Q: The target is Helix-turn-helix domain protein, and here are the two starting sequences, each numbered straight along its own chain.
Target: MNYKEMMALRCAYNHGLKTAETRAAACLYVKLRRAGLLEQLKAQQETPAPTARKKISERANPSDVNQLVNWMTSKYGRQAALARQLGVSACLVERVKNTGTCTQETLSRLKTAQQNIIKLEKKNENKRKRV
Starting binder, a nanobody: QVQLQESGGGLVQPGGSLRLSCAASGSIDNILAIGWYRQVPGKERELVATITSGGTPLFADSARGRFTISRGNAKNTVYLQMNNLKPEDTAVYYCWSIGYDDYYEETWGQGTQVTVSS

In silico complex, binder last:
Amino acid sequence: MNYKEMMALRCAYNHGLKTAETRAAACLYVKLRRAGLLEQLKAQQETPAPTARKKISERANPSDVNQLVNWMTSKYGRQAALARQLGVSACLVERVKNTGTCTQETLSRLKTAQQNIIKLEKKNENKRKRV
Amino acid sequence: QVQLQESGGGLVQPGGSLRLSCAASGSIDNILAIGWYRQVPGKERELVATITSGGTPLFADSARGRFTISRGNAKNTVYLQMNNLKPEDTAVYYCWSIGYDDYYEETWGQGTQVTVSS
């Protein structure tokens, strides 16, 4: 588990996803904080390699991110479905919604999940038997 | 459930080295971090070093630069290499892990004595 993974699980715990895994990560956070080790863990995750920082600046186009955010907020349940499709915490998806920013890699993964959700929504519409 | 068994403690002269081993068994796939605490009599246990499930080693200030922590290839054994030992390093060393199953699980070993002779 790296710093980002621990923080994502702790965030999910704090937002009410109370599983054994999220609780254990929240507890690990407290242990590392009390020992003064959080910055050491963060620094190892965020290596000071200049090339890595410049690669991280590959932000997705804000217009493309906004289009995804508008789609996800236009129907109840899509935000949670994105998190399930990607196996990511609800906090990550909510952060993209609230900031309107993410990396191009994250956007590409979200778009793939979006297509799967659209396909599932069409299946559910067919199952509801029209009256 | 996780169970932890330490070995490798002993008596060593100042400036010497020791290697502690911790064998983990049971539900080890769900361990998030495993490492070492130490306790000087009359004081609280303090975290010395730990390694996360992702392989990230972390060290208390007292251990940084002198100690290293590693996992065996089978991922069920953790080693603490202690170099340039000082009398202040004299303590009972406990293997420790944190993980999950149906509930949060923190596990402690029985402890192994490390004595650095003055």
């Amino acid at each position: 588990m790296n710093y980002k993974e621990m923080m994502a699980l702790r965030c999910a715990y704090n937002h009410g996803l109370k599983t054994a895994e999220t609780r254990a990560a929240a507890c690990l956070y407290v242990k590392l904080r009390r020992a003064g080790l959080l910055e050491q863990l963060k620094a190892q995750q965020e290596t000071p390699a200049p090339t890595a920082r410049k690669k991280i600046s590959e932000r997705a186009n804000p217009s493309d991110v906004n289009q995804l955010v508008n789609w996800m907020t236009s129907k109840y349940g899509r935000q949670a479905a994105l998190a399930r499709q990607l196996g990511v915490s609800a906090c990550l998806v909510e952060r993209v919604k609230n900031t309107g920013t993410c990396t191009q890699e994250t956007l590409s993964r979200l778009k793939t999940a979006q297509q799967n959700i659209i396909k599932l929504e069409k299946k559910n519409e067919n199952k509801r038997k029209r009256v | 459930q996780v169970q932890l068994q330490e070995s490798g403690g002993g008596l060593v002269q100042p400036g010497g080295s020791l290697r502690l081993s911790c064998a983990a068994s049971g539900s080890i796939d769900n361990i998030l971090a495993i490492g070492w605490y130490r306790q000087v009599p009359g004081k609280e246990r303090e975290l010395v070093a730990t390694i996360t499930s992702g392989g990230t080693p972390l060290f208390a200030d007292s251990a940084r630069g002198r100690f290293t922590i590693s996992r065996g290839n089978a991922k069920n054994t953790v080693y603490l290499q202690m170099n340039n030992l000082k009398p202040e390093d004299t303590a009972v060393y406990y293997c420790w892990s944190i993980g999950y199953d149906d509930y949060y699980e923190e596990t402690w070993g029985q402890g192994t004595q490390v004595t650095v002779s003055s």
Everything said here about structure or binding is computed from models, and no experiment has yet tested it.

Q: The first variant is Gly54Arg/Tyr104Ile. Gly54 is in the binder's CDR2 and Tyr104 in its CDR3, and the model gives neither a dependable contact, because it doesn't settle on a placement for the starting design. Is the effect on affinity enhancing, neutral or detrimental?

A: Neutral, by prediction, so the start remains the running best. Arg54 brings a positive charge and Ile104 trades an aromatic ring for a smaller greasy side chain, but the placement is still unsettled. The contacts can't say why nothing moves.

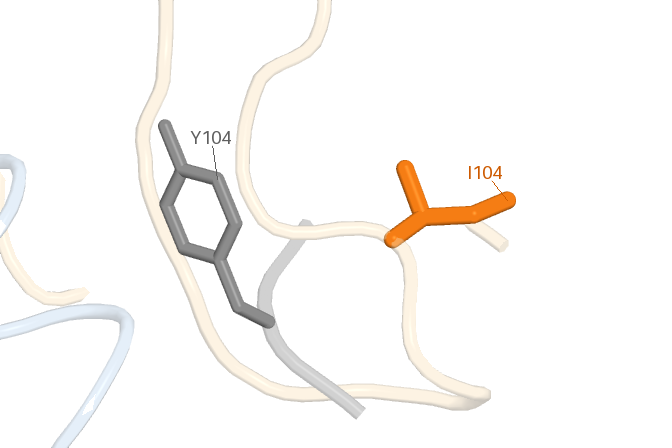
Close-up of Tyr104Ile with the old binder laid onto the new pose, the old side chain gray and the new one orange; no target residue, which would be blue, is close enough to be drawn. The close-ups each come from a single predicted structure, whose polar contacts are dashed; only those that persist from model to model count as bonds in the text.

Q: Next, three CDR3 changes to the start: Gly99Ala/Asp101His/Tyr104Asp. None of the old residues has a reliable contact. Is this variant a stronger binder than the running best, or a weaker one?

A: Neither; it is predicted to bind equivalently, and the start stands. His101 removes a negative charge and Asp104 adds one, yet no trustworthy contact appears, so the model offers no explanation.

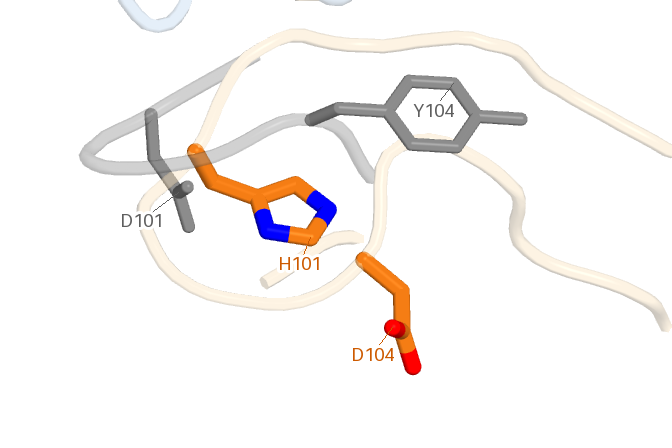
Close-up of Tyr104Asp and Asp101His with the old binder laid onto the new pose; no target residue is close enough to be drawn.

Q: Now Ile31Leu/Pro57Arg/Gly99Ser, one change in each CDR, again with no dependable contacts beforehand. Would it be a step backward for this binder?

A: Yes, binding is predicted to worsen, and the start is kept. Pro57Arg is the biggest shift in chemistry, adding length and positive charge, but the placement is unresolved and nothing separates the three changes.

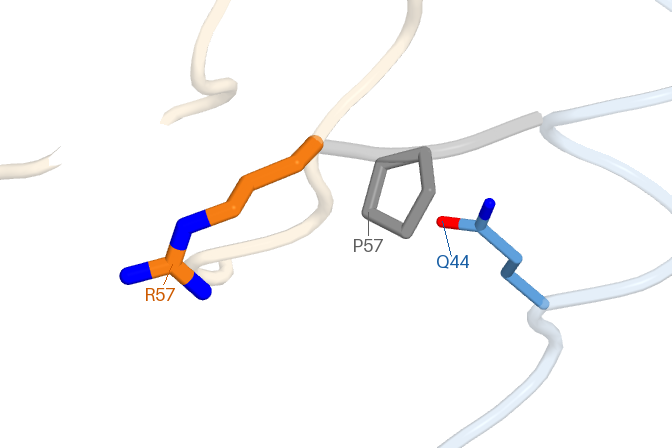
Close-up of Pro57Arg beside the target's Gln44.

Q: Ser53Thr/Thr56Val/Phe59Asn puts three changes in CDR2, where the old residues also lack reliable contacts. Is binding lost?

A: Yes, predicted binding declines, and the start remains the running best. Thr56Val gives up a hydroxyl and Phe59Asn swaps an aromatic ring for a polar amide. Either could matter, but no settled contact shows which does.

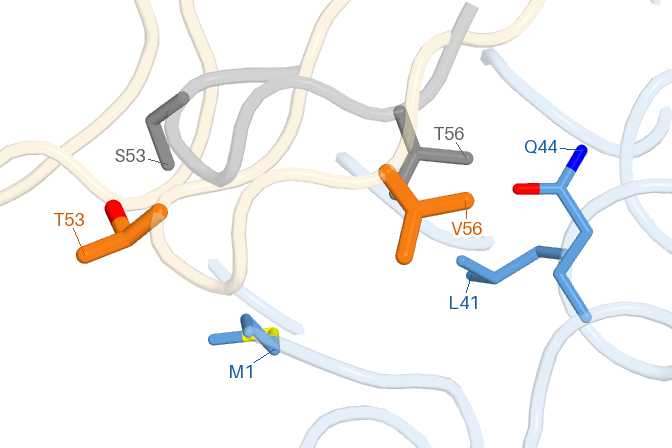
Close-up of Thr56Val and Ser53Thr with the target's Met1, Leu41 and Gln44.

Q: Thr56Asn/Tyr104Ile pairs a CDR2 change with a CDR3 change seen earlier. Neither old residue has a dependable contact. How does it change binding?

A: It is predicted to boost binding, and both changes carry forward. Asn56 now lies against the target's Leu41 and hydrogen-bonds to its Gln44, while Ile104 nestles against Arg23, Ala24 and Cys27. A polar amide plausibly suits Gln44, and a greasy side chain suits Ala24 and Cys27. Tyr104Ile made no difference alongside Gly54Arg, so the credit can't be divided here.

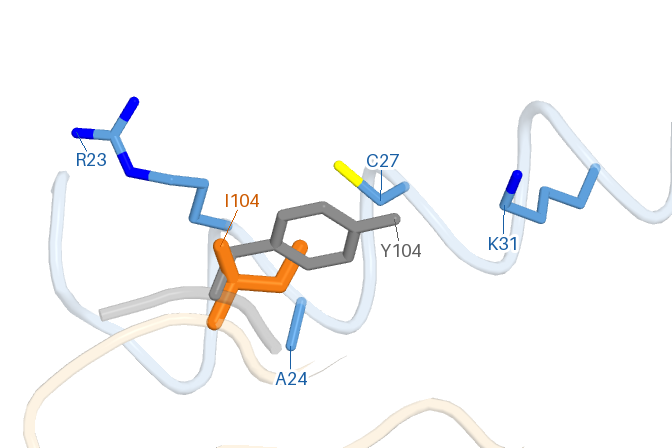
Close-up of Tyr104Ile with the target's Arg23, Ala24, Cys27 and Lys31.

Q: On that new best, take Thr52Gln/Pro57Thr, both in CDR2. Thr52's side chain hydrogen-bonds to the backbone of the target's Met1, and Pro57 uses its own backbone to bond with Gln44. Enhancing, neutral or detrimental?

A: Detrimental, by prediction, so neither change is kept. Gln52 still rests against Met1 but loses the hydrogen bond, and Ile104 lets go of Cys27. Thr57 keeps the backbone bond to Gln44. The lost bond at 52 is a likely cost, though the two changes were not tried apart.

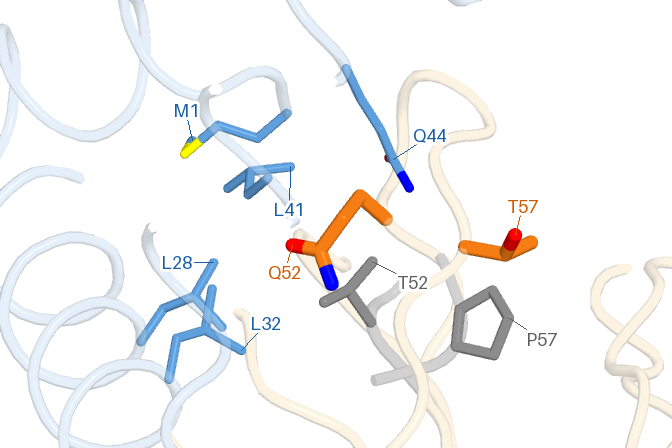
Close-up of Thr52Gln and Pro57Thr with the target's Met1, Leu28, Leu32, Leu41 and Gln44.

Q: Ala33Asn/Ile104Tyr changes CDR1 and CDR3. Ala33 sits against the target's Leu28, and Ile104 against Arg23, Ala24 and Cys27. Stronger binder than the running best, or weaker?

A: A weaker one, by a large predicted margin, and the running best is unchanged. The model no longer finds a dependable placement, so both sets of contacts go. A polar Asn is probably a poor match for greasy Leu28, but the return of Tyr104 may share the blame.

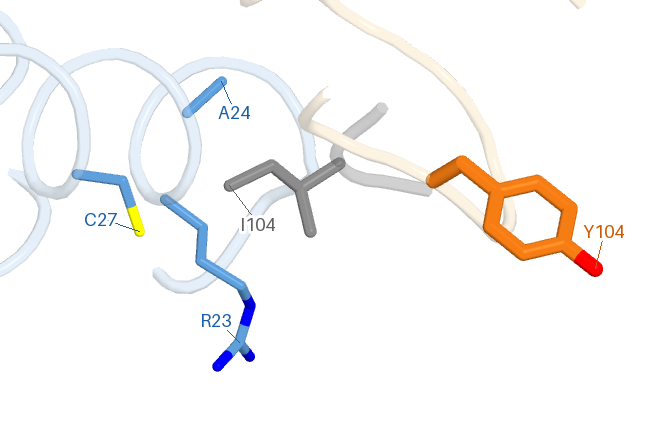
Close-up of Ile104Tyr, the variant laid onto the earlier design's pose, with the target's Arg23, Ala24 and Cys27.

Q: Thr52Met/Glu106Tyr touches CDR2 and CDR3. Thr52 holds the Met1 backbone through its side chain, and Glu106 forms a salt bridge with the target's Lys31. Would this be a step backward?

A: Yes, binding is predicted to worsen, and the running best stays. Met52 reaches Met1, Leu28, Leu32 and Leu41 on the target, and Tyr106 meets Cys27. In exchange, the hydrogen bond and the salt bridge vanish, Trp96 leaves Lys31 and Ile104 leaves Cys27. Added greasy contact seems not to repay those polar losses.

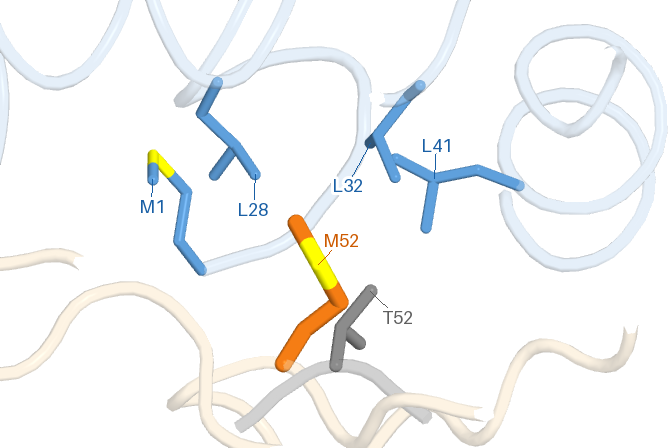
Close-up of Thr52Met with the target's Met1, Leu28, Leu32 and Leu41.

Q: Pro57Lys/Ile104Asp returns to two familiar positions. Pro57 has its backbone bond to Gln44, and Ile104 its contacts with Arg23, Ala24 and Cys27. Is binding lost?

A: Yes, predicted binding declines, and neither change is adopted. Lys57 retains the backbone bond, but Asp104 has no lasting contact. Neighboring Glu105 partly fills in, touching Ala24 and forming a salt bridge with Arg23. A charged side chain is likely a poor substitute for a greasy one near Ala24 and Cys27, although Lys57 could also contribute.

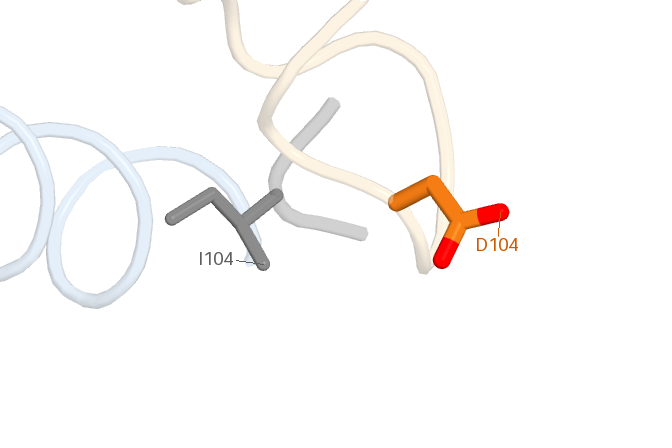
Close-up of Ile104Asp with the old binder laid onto the new pose; no target residue is close enough to be drawn.

Q: Ser53Leu/Asn56Gln/Asp101Phe spans CDR2 and CDR3. Ser53 touches Met1 and hydrogen-bonds to its backbone, Asn56 has Leu41 and Gln44, and Asp101 only grazes the target's Ala20. What happens to binding?

A: It is predicted to erode badly, and the running best holds. The placement becomes unreliable, so no new contacts can be trusted. Leu53 has no side-chain group for the hydrogen bond to Met1, a plausible part of the loss, but three changes came together.

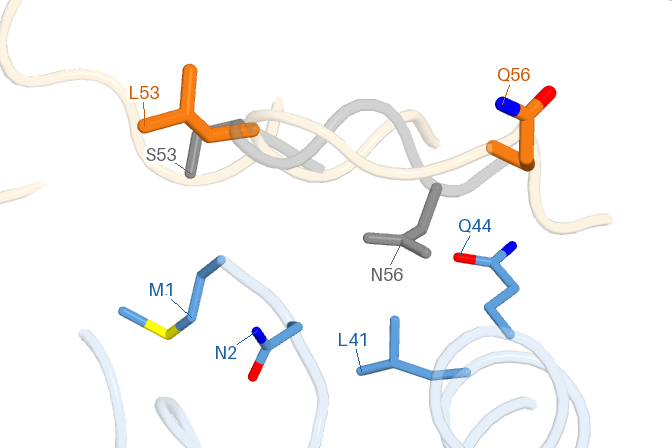
Close-up of Asn56Gln and Ser53Leu with the target's Met1, Asn2, Leu41 and Gln44.

Q: Gly54Arg/Pro57Thr combines two CDR2 changes met before in other company. Gly54 just brushes the target's Met1, and Pro57 makes its backbone bond to Gln44. Enhancing, neutral or detrimental?

A: Enhancing, by prediction, and both changes carry forward. Arg54 lies along Met1 and Asn2 and forms a salt bridge with the target's Glu5, while Thr57 preserves the backbone bond. Opposite charges meeting at Glu5 are the likely gain, though no variant isolates Arg54.

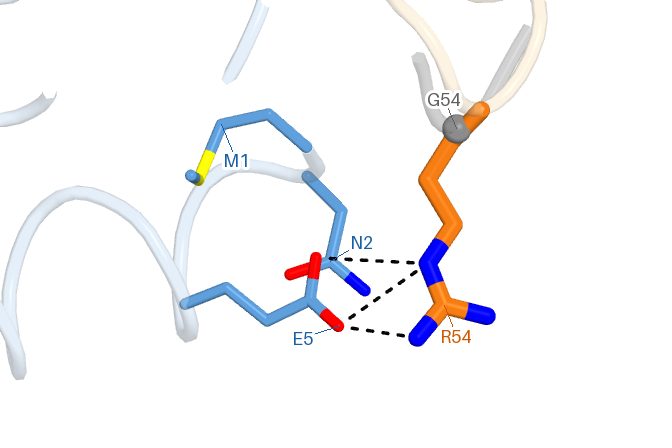
Close-up of Gly54Arg with the target's Met1, Asn2 and Glu5.

Q: Ile28Leu/Tyr103Glu/Glu105Ile changes one CDR1 residue and two in CDR3. None of the three old residues holds a steady contact. Stronger than the running best, or weaker?

A: A stronger binder, by prediction, and all three changes carry forward. Yet Leu28 and Ile105 still have no steady contact, and Glu103 merely grazes the target's Ala20. The contacts don't explain the gain.

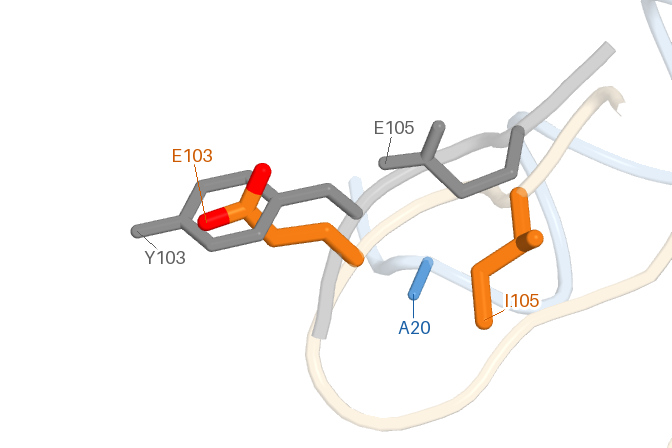
Close-up of Glu105Ile and Tyr103Glu with the target's Ala20.

Q: Leu32Tyr/Glu103Val changes CDR1 and CDR3. The binder's Leu32 lies against the target's Met1, Ala24 and Ala25, and Glu103 has its slight touch on Ala20. Is this a step backward?

A: No, more like standing still, as predicted, so the running best is unchanged. Tyr32 keeps its neighbors and adds a side-chain hydrogen bond to the backbone of Glu21. Val103 skims Arg23, and Ile105 gains Ala20, Arg23 and Ala24. Against that, Ala33 loses Leu28, Leu58 loses Leu37 and Tyr100 loses Ala24. Gains and losses may simply offset.

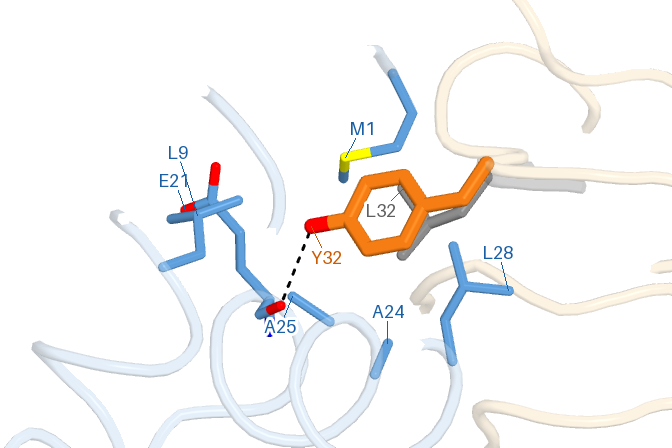
Close-up of Leu32Tyr with the target's Met1, Leu9, Glu21, Ala24, Ala25 and Leu28.

Q: Arg54Ser/Tyr100Leu/Glu103Asp alters CDR2 and CDR3. Arg54 has Met1, Asn2 and the Glu5 salt bridge, Tyr100 covers the target's Ala20, Glu21 and Ala24, and Glu103 grazes Ala20. Is binding lost?

A: Yes, predicted binding declines steeply, and none of the changes is kept. Ser54 hydrogen-bonds to the backbones of Met1 and Asn2, but being uncharged it can't replace the salt bridge. Leu100 keeps only Glu21, and Asp103 touches nothing steadily. Ile98 gains Ala24 and Ile105 gains Cys27, while Ile104 loses both. The missing charge pair is a likely factor, not a proven one.

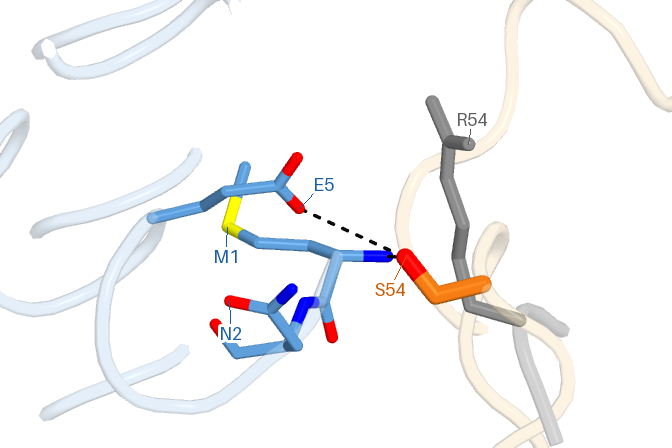
Close-up of Arg54Ser with the target's Met1, Asn2 and Glu5.

Q: Ser53Thr/Asn56Asp makes two small CDR2 changes. Ser53's side chain bonds to the Met1 backbone, and Asn56 sits against Leu41 and Gln44 with a hydrogen bond to Gln44. How does binding change?

A: It is predicted to erode severely, and the running best stays. The model loses its dependable placement. Asp is close to Asn in size but carries a negative charge in place of a neutral amide, which may suit Gln44's surroundings less well. Thr53 can't be cleared, since the two changes arrived together.

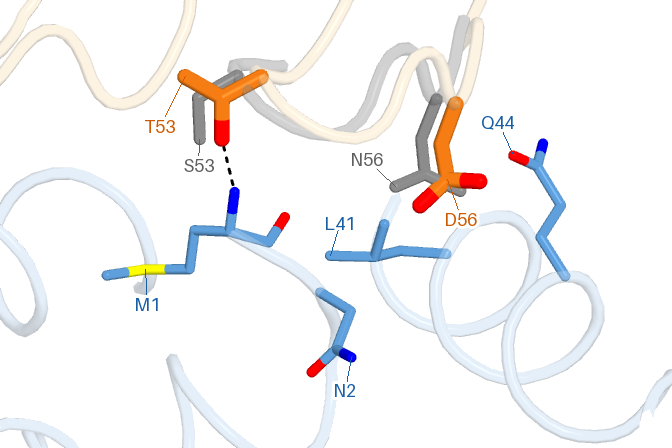
Close-up of Asn56Asp and Ser53Thr with the target's Met1, Asn2, Leu41 and Gln44.

Q: That was the last variant. Which design is the overall best?

A: The one reached with Ile28Leu/Tyr103Glu/Glu105Ile, which also carries Thr56Asn, Tyr104Ile, Gly54Arg and Pro57Thr. It is predicted to bind far better than the start, through an interface modeled with moderate confidence.
Final binder: QVQLQESGGGLVQPGGSLRLSCAASGSLDNILAIGWYRQVPGKERELVATITSRGNTLFADSARGRFTISRGNAKNTVYLQMNNLKPEDTAVYYCWSIGYDDEIIETWGQGTQVTVSS

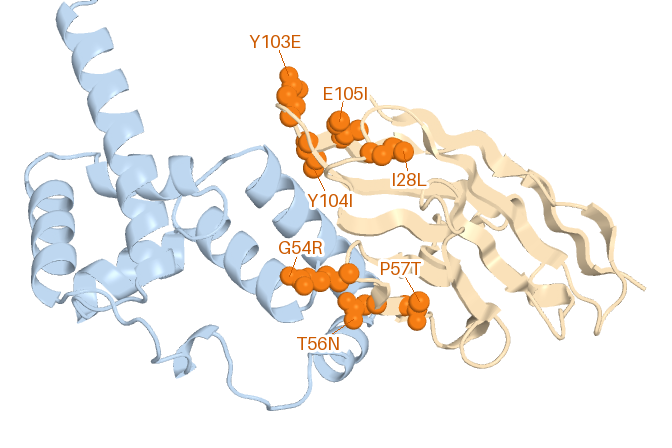
The whole final complex, target pale blue and binder pale orange, with the side chains that differ from the start as orange spheres.

Q: What does this target want from a binder?

A: The predictions favor a greasy center with polar and charged anchors around it. In the center, the binder's Leu32, Ala33, Leu47, Leu58, Ile98 and Ile104 cover target residues such as Ala24, Cys27, Leu28, Leu37 and Leu41. Modest greasy side chains fit there, though Tyr at 32 looks tolerated. At 104, Ile is favored once the placement settles; variants that put Tyr or Asp there then fared worse, always with a second change.

In CDR2, the predictions favor small hydroxyl side chains at 52 and 53 to hold the Met1 backbone, Asn at 56 for Gln44, and a positive charge at 54 for Glu5. Gln or Met at 52, and Val, Gln or Asp at 56, appeared only in weaker variants, each with other changes. Position 57 contributes through its backbone: Thr is compatible with the best design, while Arg and Lys appeared only in weaker ones.

In CDR3, the favored features are a negative charge at 106 for Lys31, Trp96 against that same lysine, and an aromatic Tyr100 over Ala20, Glu21 and Ala24. Glu103 and Ile105 came with an improvement but touch little, so their roles remain open. Above all, the predictions advise against trading a matched hydrogen bond or salt bridge for extra greasy surface.